Substitutions in a nanobody designed against a DUF4404 domain-containing protein

The target was a DUF4404 domain-containing protein from a Chthoniobacterales bacterium.

Target sequence: MRSIRRTEARSPTTMIEDRIEVIESTLVQAQNIPGDRKAELLKLVAELRSEVRKLAETHRDEASSIASFAEVSAHEVSRSQKNTQLAETALHGLHLSVQGLEESHPVIVGIVNRFATALSNMGL

Starting nanobody, numbered sequentially along the chain: EVQLQASGGGLVQAGGSLRLSCAASRSISSFLLVGWYRQAPGKQRELVASIVPNGRTDYPDSVKGRFAISRDNAENTVYLQMNSLKPEDTAVYYCNTFDRSGDEFWGQGTQVTVSS

A model of the two together, with the target as the first chain:
């Protein structure tokens, strides 16, 4: 039974999970990422999933912004015909998405910064 | 909790082959990446093979064409087939994985020694 389940069952946490799954799929399917880079990125995505889920319990808008910018960043950095300006803009937005959380949520800030750095190192 | 058991190491002549196994205590279908790493004395641990859920594999140039990773979901086991072995491949080999929750698991190492 899928009634209006998509619309009615889409909580903010479910939408965030959907974005994380898109990031995972994007990185898994990317053909231009060496295995050691892919392992690093996918491990960071797993850590990000855990921390974004926790953040969403008290800071839903911030968690949503982090997930959204992470998704766009992964897409723009892993596409075969890169738009460097878009990729750099997305990564900048990802850094901004954790601004203000440094003292209260240092773990997720660290994960986001490492994820952004790992994406940037893929040849921007 | 997941336990990984790496096995299959041993002593082999240069040019020979070995197959390493990494058996998981739970279903491996939930893992985001399974990797085989190796560490020789005095060197940093390096990834030598990886496999992701859609079956894509990757290898560094040092082993590409000689090593092959595969998975058997029914046996919850990941394999590393190592062919055309060289003395430089001598190392302790470890399997590693992590799930979507970020929990990371390492197998105990298995020694591979390639004699000239």
């Amino acid at each position: 039974m899928r009634s209006i389940r998509r619309t009615e069952a889409r909580s903010p946490t479910t939408m965030i999970e959907d974005r994380i799954e898109v990031i995972e799929s994007t990185l898994v399917q990317a053909q231009n990422i060496p295995g050691d880079r892919k392992a690093e990125l996918l491990k960071l995505v797993a850590e990000l999933r855990s921390e974004v889920r926790k953040l969403a319990e008290t800071h839903r808008d911030e968690a949503s912004s982090i997930a959204s910018f992470a998704e766009v960043s992964a897409h723009e950095v892993s596409r075969s015909q890169k738009n460097t300006q878009l990729a750099e803009t997305a990564l900048h937005g990802l850094h901004l998405s954790v601004q203000g959380l440094e003292e209260s949520h240092p773990v997720i800030v660290g994960i986001v910064n490492r994820f952004a750095t790992a994406l940037s190192n893929m040849g921007l | 909790e997941v336990q990984l058991q790496a096995s299959g190491g041993g002593l082999v002549q240069a040019g020979g082959s070995l197959r390493l196994s990494c058996a998981a205590s739970r279903s491996i279908s939930s893992f985001l990446l399974v990797g085989w790493y190796r560490q020789a004395p005095g060197k940093q641990r390096e990834l030598v093979a990886s496999i992701v859920p859609n079956g894509r594999t990757d290898y560094p140039d040092s082993v590409k064409g000689r090593f092959a990773i595969s998975r058997d979901n029914a046996e919850n086991t990941v394999y590393l087939q190592m062919n055309s072995l060289k003395p430089e491949d001598t190392a302790v080999y470890y399997c590693n994985t992590f799930d979507r929750s970020g929990d990371e698991f390492w197998g105990q190492g298995t020694q591979v020694t390639v004699s000239s």

All structures and effects on binding described here are computed predictions, not measurements.

Variant 1. Three substitutions were made in the starting binder, the first baseline: serine 50 to tyrosine and arginine 56 to histidine in CDR2, and aspartate 99 to arginine in CDR3. The original residues had only grazed the target, Ser50 at Gly35, Arg56 at Val28, Gln29 and Gln31, and Asp99 at Ala46. Predicted affinity decreased sharply. No reliable binding arrangement emerged, so the responsible substitution could not be identified.

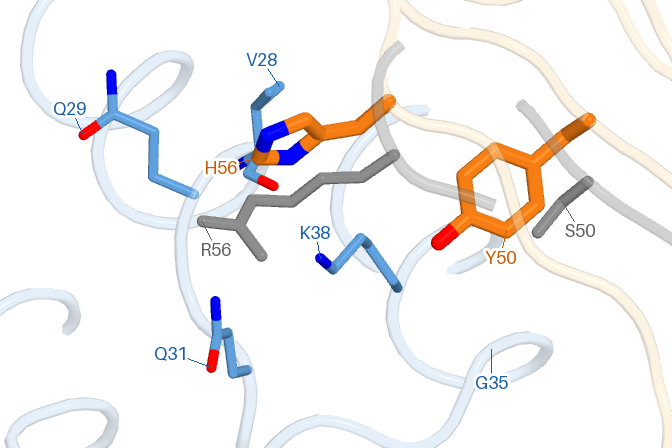
Arginine 56 to histidine and serine 50 to tyrosine, with old side chains in gray, new ones in orange, and target Val28, Gln29, Gln31, Gly35 and Lys38 in blue. Each close-up shows one of several predicted models, with close polar atoms joined by dashes; the discussion ignores those that don't recur across predictions.

Variant 2. Binder arginine 56, at the fringe of target Val28, Gln29 and Gln31, was changed to glutamine. Predicted affinity increased greatly, and this variant became the baseline. Gln56 lay against target Gln31 and hydrogen-bonded to target Lys38, while binder Asn54 lost its packing against target Val28. A neutral amide can accept a hydrogen bond from lysine, whereas arginine would repel it, which probably explained the gain.

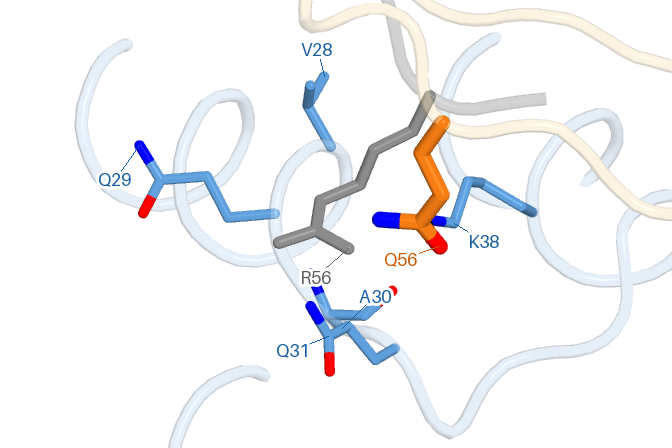
Arginine 56 to glutamine, with target Val28, Gln29, Ala30, Gln31 and Lys38.

Variant 3. The substitutions were aspartate 58 to alanine in CDR2, and glycine 102 to phenylalanine and glutamate 104 to glutamine in CDR3. Asp58 had rested on target Pro34 and Gly35 and hydrogen-bonded to the latter's backbone. Gly102 had skimmed target Lys43, Ala46 and Glu47, and Glu104 had formed a salt bridge with that lysine. The combination was predicted to be very harmful. The complex could not be modelled with confidence. Removing two interacting carboxylates and adding a ring in place of glycine could each have contributed.

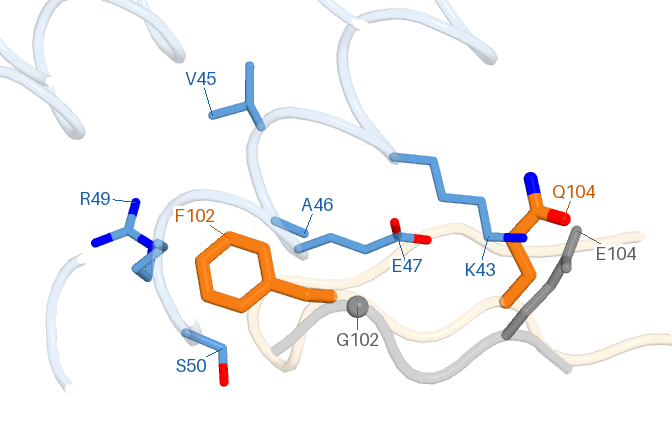
Glycine 102 to phenylalanine and glutamate 104 to glutamine, laid onto the earlier design's pose, with target Lys43, Ala46, Glu47, Arg49 and Ser50.

Variant 4. Binder aspartate 58, which contacted target Pro34 and Gly35, became tyrosine, and serine 101 in CDR3, which brushed target Ala46, became glycine. Together they were expected to hurt binding badly. The binder's placement was again uncertain. Tyrosine may have been too large for the space beside target Gly35, or glycine may have loosened CDR3.

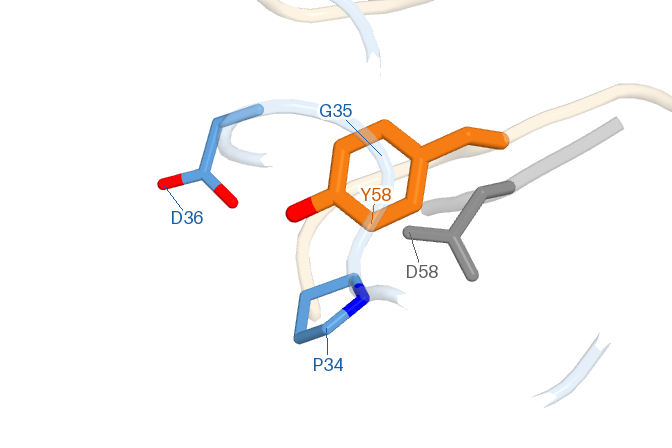
Aspartate 58 to tyrosine, with target Pro34, Gly35 and Asp36.

Variant 5. This variant combined leucine 32 to isoleucine in CDR1, valine 52 to tyrosine in CDR2, and serine 101 to aspartate. Leu32 had packed against target Glu24 and Val52 against target Val28, while Ser101 had lightly touched target Ala46. Predicted affinity increased, and all three were carried into the new baseline. Ile32 now also reached target Leu42, Tyr52 spanned target Val28, Lys38 and Leu42, and Asp101 formed a salt bridge with target Arg53. Binder Gln56 gained packing against target Val28, and binder Asp58 traded its backbone hydrogen bond and its contact with target Pro34 for a salt bridge with target Lys38. Broader nonpolar coverage and better charge pairing were both plausible causes, but no substitution could be credited alone.

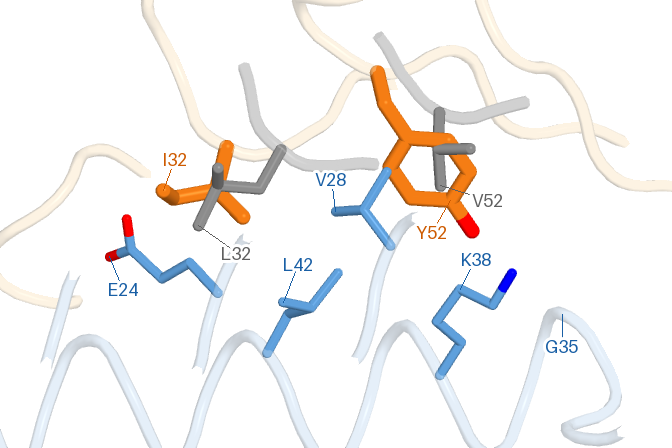
Valine 52 to tyrosine and leucine 32 to isoleucine, with target Glu24, Val28, Gly35, Lys38 and Leu42.

Variant 6. Leucine 33 in CDR1, which sat against target Ala39, was changed to isoleucine, and aspartate 101, paired with target Arg53, to glycine. A large decrease in affinity was predicted. Ile33 kept the alanine contact, but Gly101 only grazed target Ala46 and Ser50. The missing salt bridge, perhaps with added loop flexibility, was the likelier cause, although an effect of isoleucine's branching was not excluded.

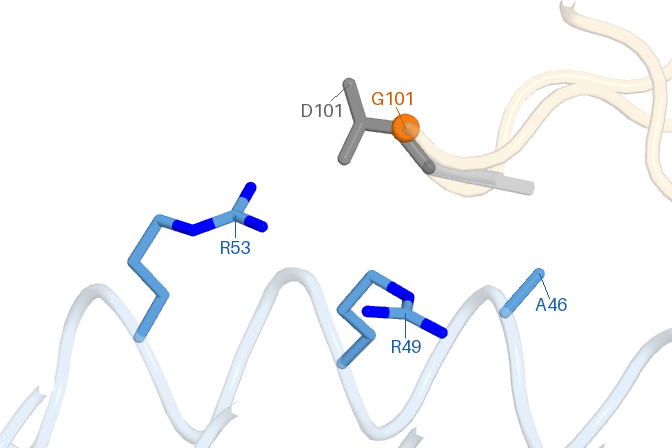
Aspartate 101 to glycine, with target Ala46, Arg49 and Arg53.

Variant 7. The substitutions were isoleucine 32 to methionine and, in CDR3, phenylalanine 98 to histidine. Ile32 had contacted target Glu24 and Leu42, and Phe98 had covered target Leu42, Lys43 and Ala46. This pair was predicted to be strongly harmful. Met32 retained both contacts, and His98 lost only the one with Ala46, a small change that did not account for the result. A polar ring may have been poorly suited to burial against target Leu42.

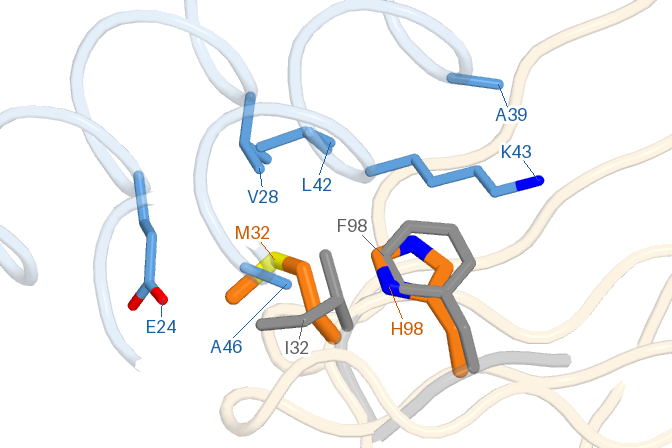
Phenylalanine 98 to histidine and isoleucine 32 to methionine, with target Glu24, Val28, Ala39, Leu42, Lys43 and Ala46.

Variant 8. Binder isoleucine 32 became tryptophan, tyrosine 52 became aspartate, and arginine 100 in CDR3 became aspartate. Ile32 and Tyr52 had both packed against target Leu42 and nearby residues, while Arg100 had paired with target Glu24 despite lying close to target Arg49. Predicted affinity fell steeply. No dependable model of the complex resulted. Possible causes were crowding by tryptophan, a charge on the nonpolar patch, and repulsion between Asp100 and target Glu24.

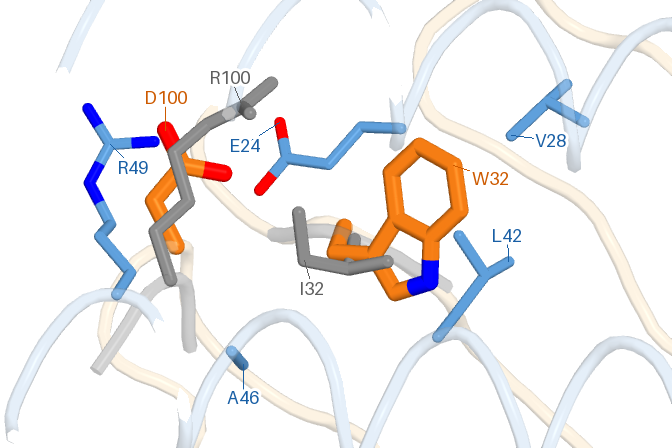
Isoleucine 32 to tryptophan and arginine 100 to aspartate, laid onto the earlier design's pose, with target Glu24, Val28, Leu42, Ala46 and Arg49.

Variant 9. The binder received tyrosine 52 to valine, phenylalanine 98 to tyrosine, and glycine 102 to arginine. Tyr52 had covered target Val28, Lys38 and Leu42, Phe98 had covered target Leu42, Lys43 and Ala46, and Gly102 had bordered target Lys43, Ala46 and Glu47. The set was expected to hurt considerably. It gave no trustworthy binding geometry. Because earlier designs had docked with Val52, suspicion fell more on the added hydroxyl at 98 or the positive charge near target Lys43.

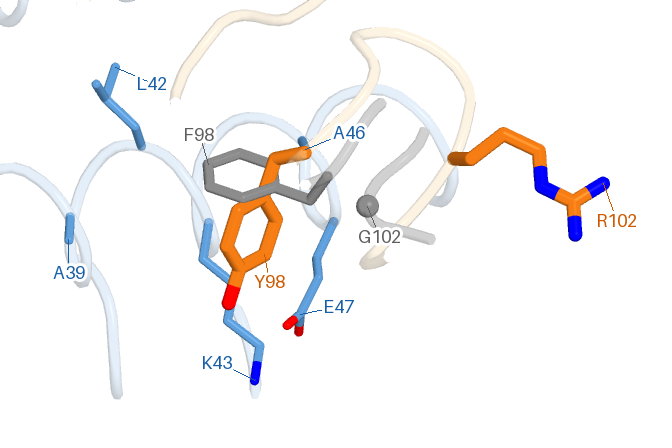
Phenylalanine 98 to tyrosine and glycine 102 to arginine, with target Ala39, Leu42, Lys43, Ala46 and Glu47.

Variant 10. This variant carried leucine 33 to aspartate, aspartate 101 to asparagine, and glycine 102 to serine. The old residues had, respectively, packed against target Ala39, paired with target Arg53, and skimmed the target around Ala46. Predicted affinity decreased markedly. The binder moved to a different position, where Asp33 paired with target Arg114, Ser102 grazed target His95 and Asn113, and Asn101 made no lasting contact. Charging a nonpolar contact while neutralizing a salt bridge probably disfavored the original site.

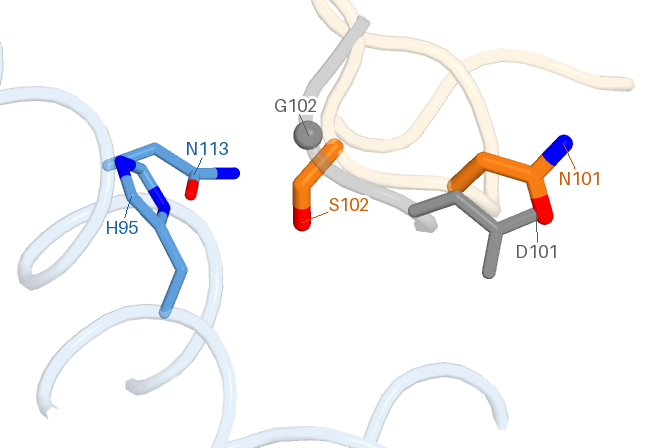
Aspartate 101 to asparagine and glycine 102 to serine, with the old binder laid onto the new pose near target His95 and Asn113.

Variant 11. The substitutions were tyrosine 52 to methionine, asparagine 54 to threonine, and glycine 102 to serine. Tyr52 had lain across target Val28, Lys38 and Leu42, whereas Asn54 had marginal contact with target Val28 and Gln29, and Gly102 with the target around Ala46. They were predicted to be very harmful together. The binder had no well-defined position. Loss of the ring may have mattered, as may a side chain at 102, although that position was never changed alone.

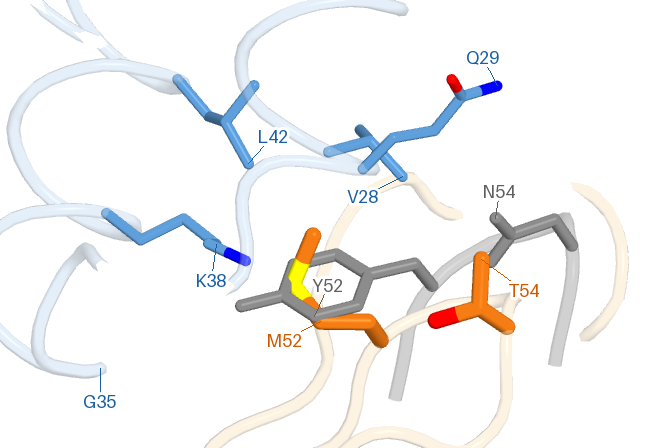
Tyrosine 52 to methionine and asparagine 54 to threonine, with target Val28, Gln29, Gly35, Lys38 and Leu42.

Variant 12. Binder phenylalanine 98, packed against target Leu42, Lys43 and Ala46, was changed to leucine. The substitution was predicted to be harmless, with about the same affinity, and the baseline kept phenylalanine. Leu98 still contacted target Leu42 and Lys43 but not Ala46, and binder Ile32 lost its contact with target Glu24. A sizeable nonpolar side chain apparently sufficed without being aromatic.

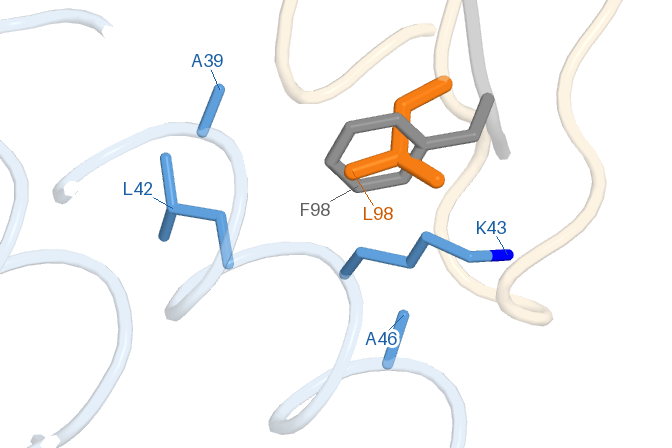
Phenylalanine 98 to leucine, with target Ala39, Leu42, Lys43 and Ala46.

Variant 13. Phenylalanine 98 to leucine was combined with aspartate 58 to serine and aspartate 101 to tryptophan. Phe98 had covered the target around Leu42, and the aspartates had formed salt bridges with target Lys38 and Arg53, respectively. Predicted affinity dropped substantially. Leu98 packed as it had alone, Ser58 only brushed target Gly35, and Trp101 lay against target Arg49, Ser50 and Arg53. Binder Gln56 lost its packing and backbone hydrogen bond with target Val28, while binder Arg100 gained a salt bridge with target Glu21. Since Leu98 alone was tolerated, losing one or both aspartates probably outweighed the new contacts.

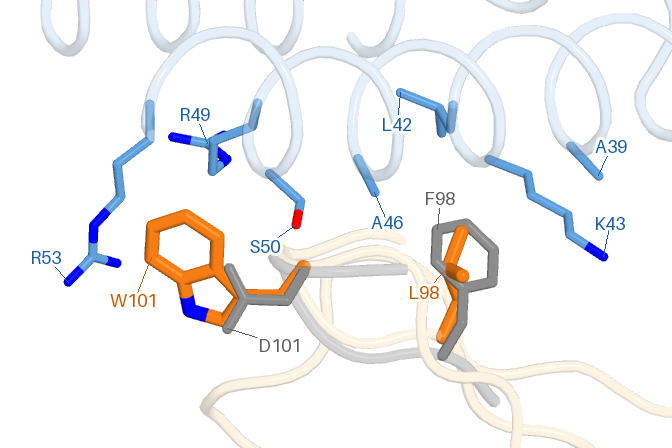
Aspartate 101 to tryptophan and phenylalanine 98 to leucine, with target Leu42, Lys43, Ala46, Arg49, Ser50 and Arg53.

Variant 14. Binder isoleucine 32, against target Glu24 and Leu42, was returned to leucine, and proline 53 in CDR2, which had no persistent target contact in the baseline, became asparagine. The pair was predicted to be helpful and entered the baseline. Leu32 touched the same two residues, Asn53 made no stable contact, and binder Asp101 gained a salt bridge with target Arg49. Contacts at the substituted positions did not explain the gain, which may have reflected a small adjustment of the loops.

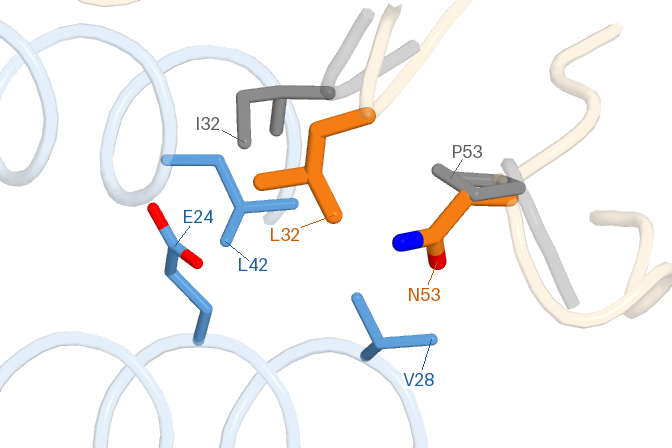
Isoleucine 32 to leucine and proline 53 to asparagine, with target Glu24, Val28 and Leu42.

Variant 15. The substitutions were phenylalanine 98 to valine and glycine 102 to phenylalanine. Phe98 had packed against target Leu42, Lys43 and Ala46, and Gly102 had lightly touched target Lys43, Ala46 and Glu47. These were expected to hurt binding severely. No credible docked structure was obtained. Valine may have been too short to cover the patch, and the ring at 102 may have crowded the target helix.

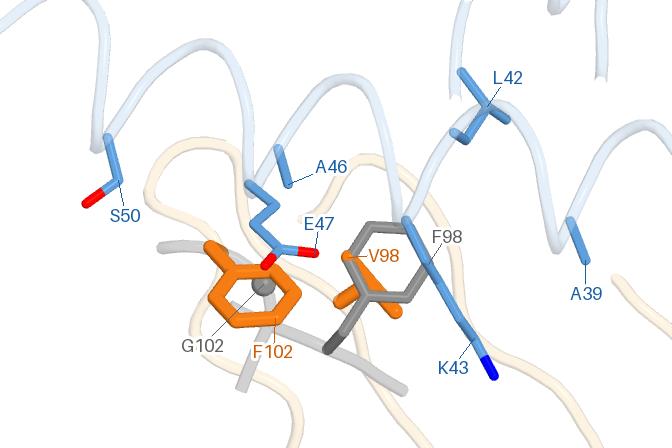
Phenylalanine 98 to valine and glycine 102 to phenylalanine, with target Ala39, Leu42, Lys43, Ala46, Glu47 and Ser50.

Variant 16. Binder phenylalanine 98, which covered target Leu42, Lys43 and Ala46, was changed to glycine. Predicted affinity decreased, and the baseline was retained. Gly98 made no consistent target contact, so lost nonpolar packing was the probable cause. Removing this side chain entirely cost less than variant 15 had, suggesting that Phe102 contributed to that larger loss.

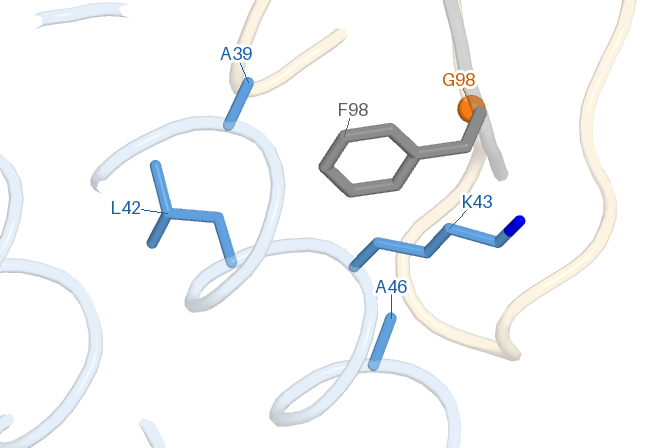
Phenylalanine 98 to glycine, with target Ala39, Leu42, Lys43 and Ala46.

The best design overall was variant 14, with a confidently modelled interface and much higher predicted affinity than the starting nanobody. It carried valine 52 to tyrosine, proline 53 to asparagine, arginine 56 to glutamine, and serine 101 to aspartate.

Final sequence: EVQLQASGGGLVQAGGSLRLSCAASRSISSFLLVGWYRQAPGKQRELVASIYNNGQTDYPDSVKGRFAISRDNAENTVYLQMNSLKPEDTAVYYCNTFDRDGDEFWGQGTQVTVSS

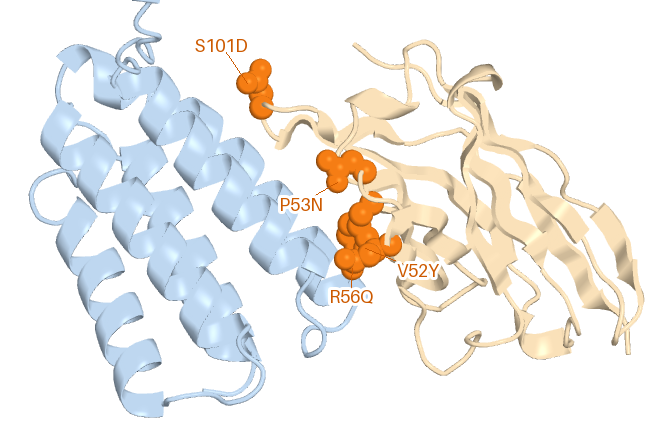
The whole final complex, with the target in pale blue, the binder in pale orange, and side chains that differ from the start as orange spheres.

The predictions favored nonpolar coverage of the target's helical surface around Val28, Ala39, Leu42 and Ala46. Binder Leu32, Tyr52 and Phe98 converged on target Leu42, with leucine an acceptable alternative at 98. Binder Leu33 covered target Ala39, and framework Leu47 rested on target Gly35 and Asp36.

Around this patch, the predictions favored polar side chains matched to the target. Neutral glutamine at binder position 56, finally hydrogen-bonded to the backbone of target Val28, was the only substitution shown to help on its own. Binder Asp58 and Asp101 paired with target Lys38 and Arg49, and binder Glu104 lay against target Lys43. Binder Arg100 ended up paired with target Glu17, with its backbone hydrogen-bonded to target Arg49.

The predictions argued against arginine at binder position 56 and glycine at 98. Less certainly, because these changes came only in combinations, they disfavored removing the acids at 58 and 101, placing charged or polar groups at 33 and 98, giving up the ring at 52, and adding a side chain at Gly102.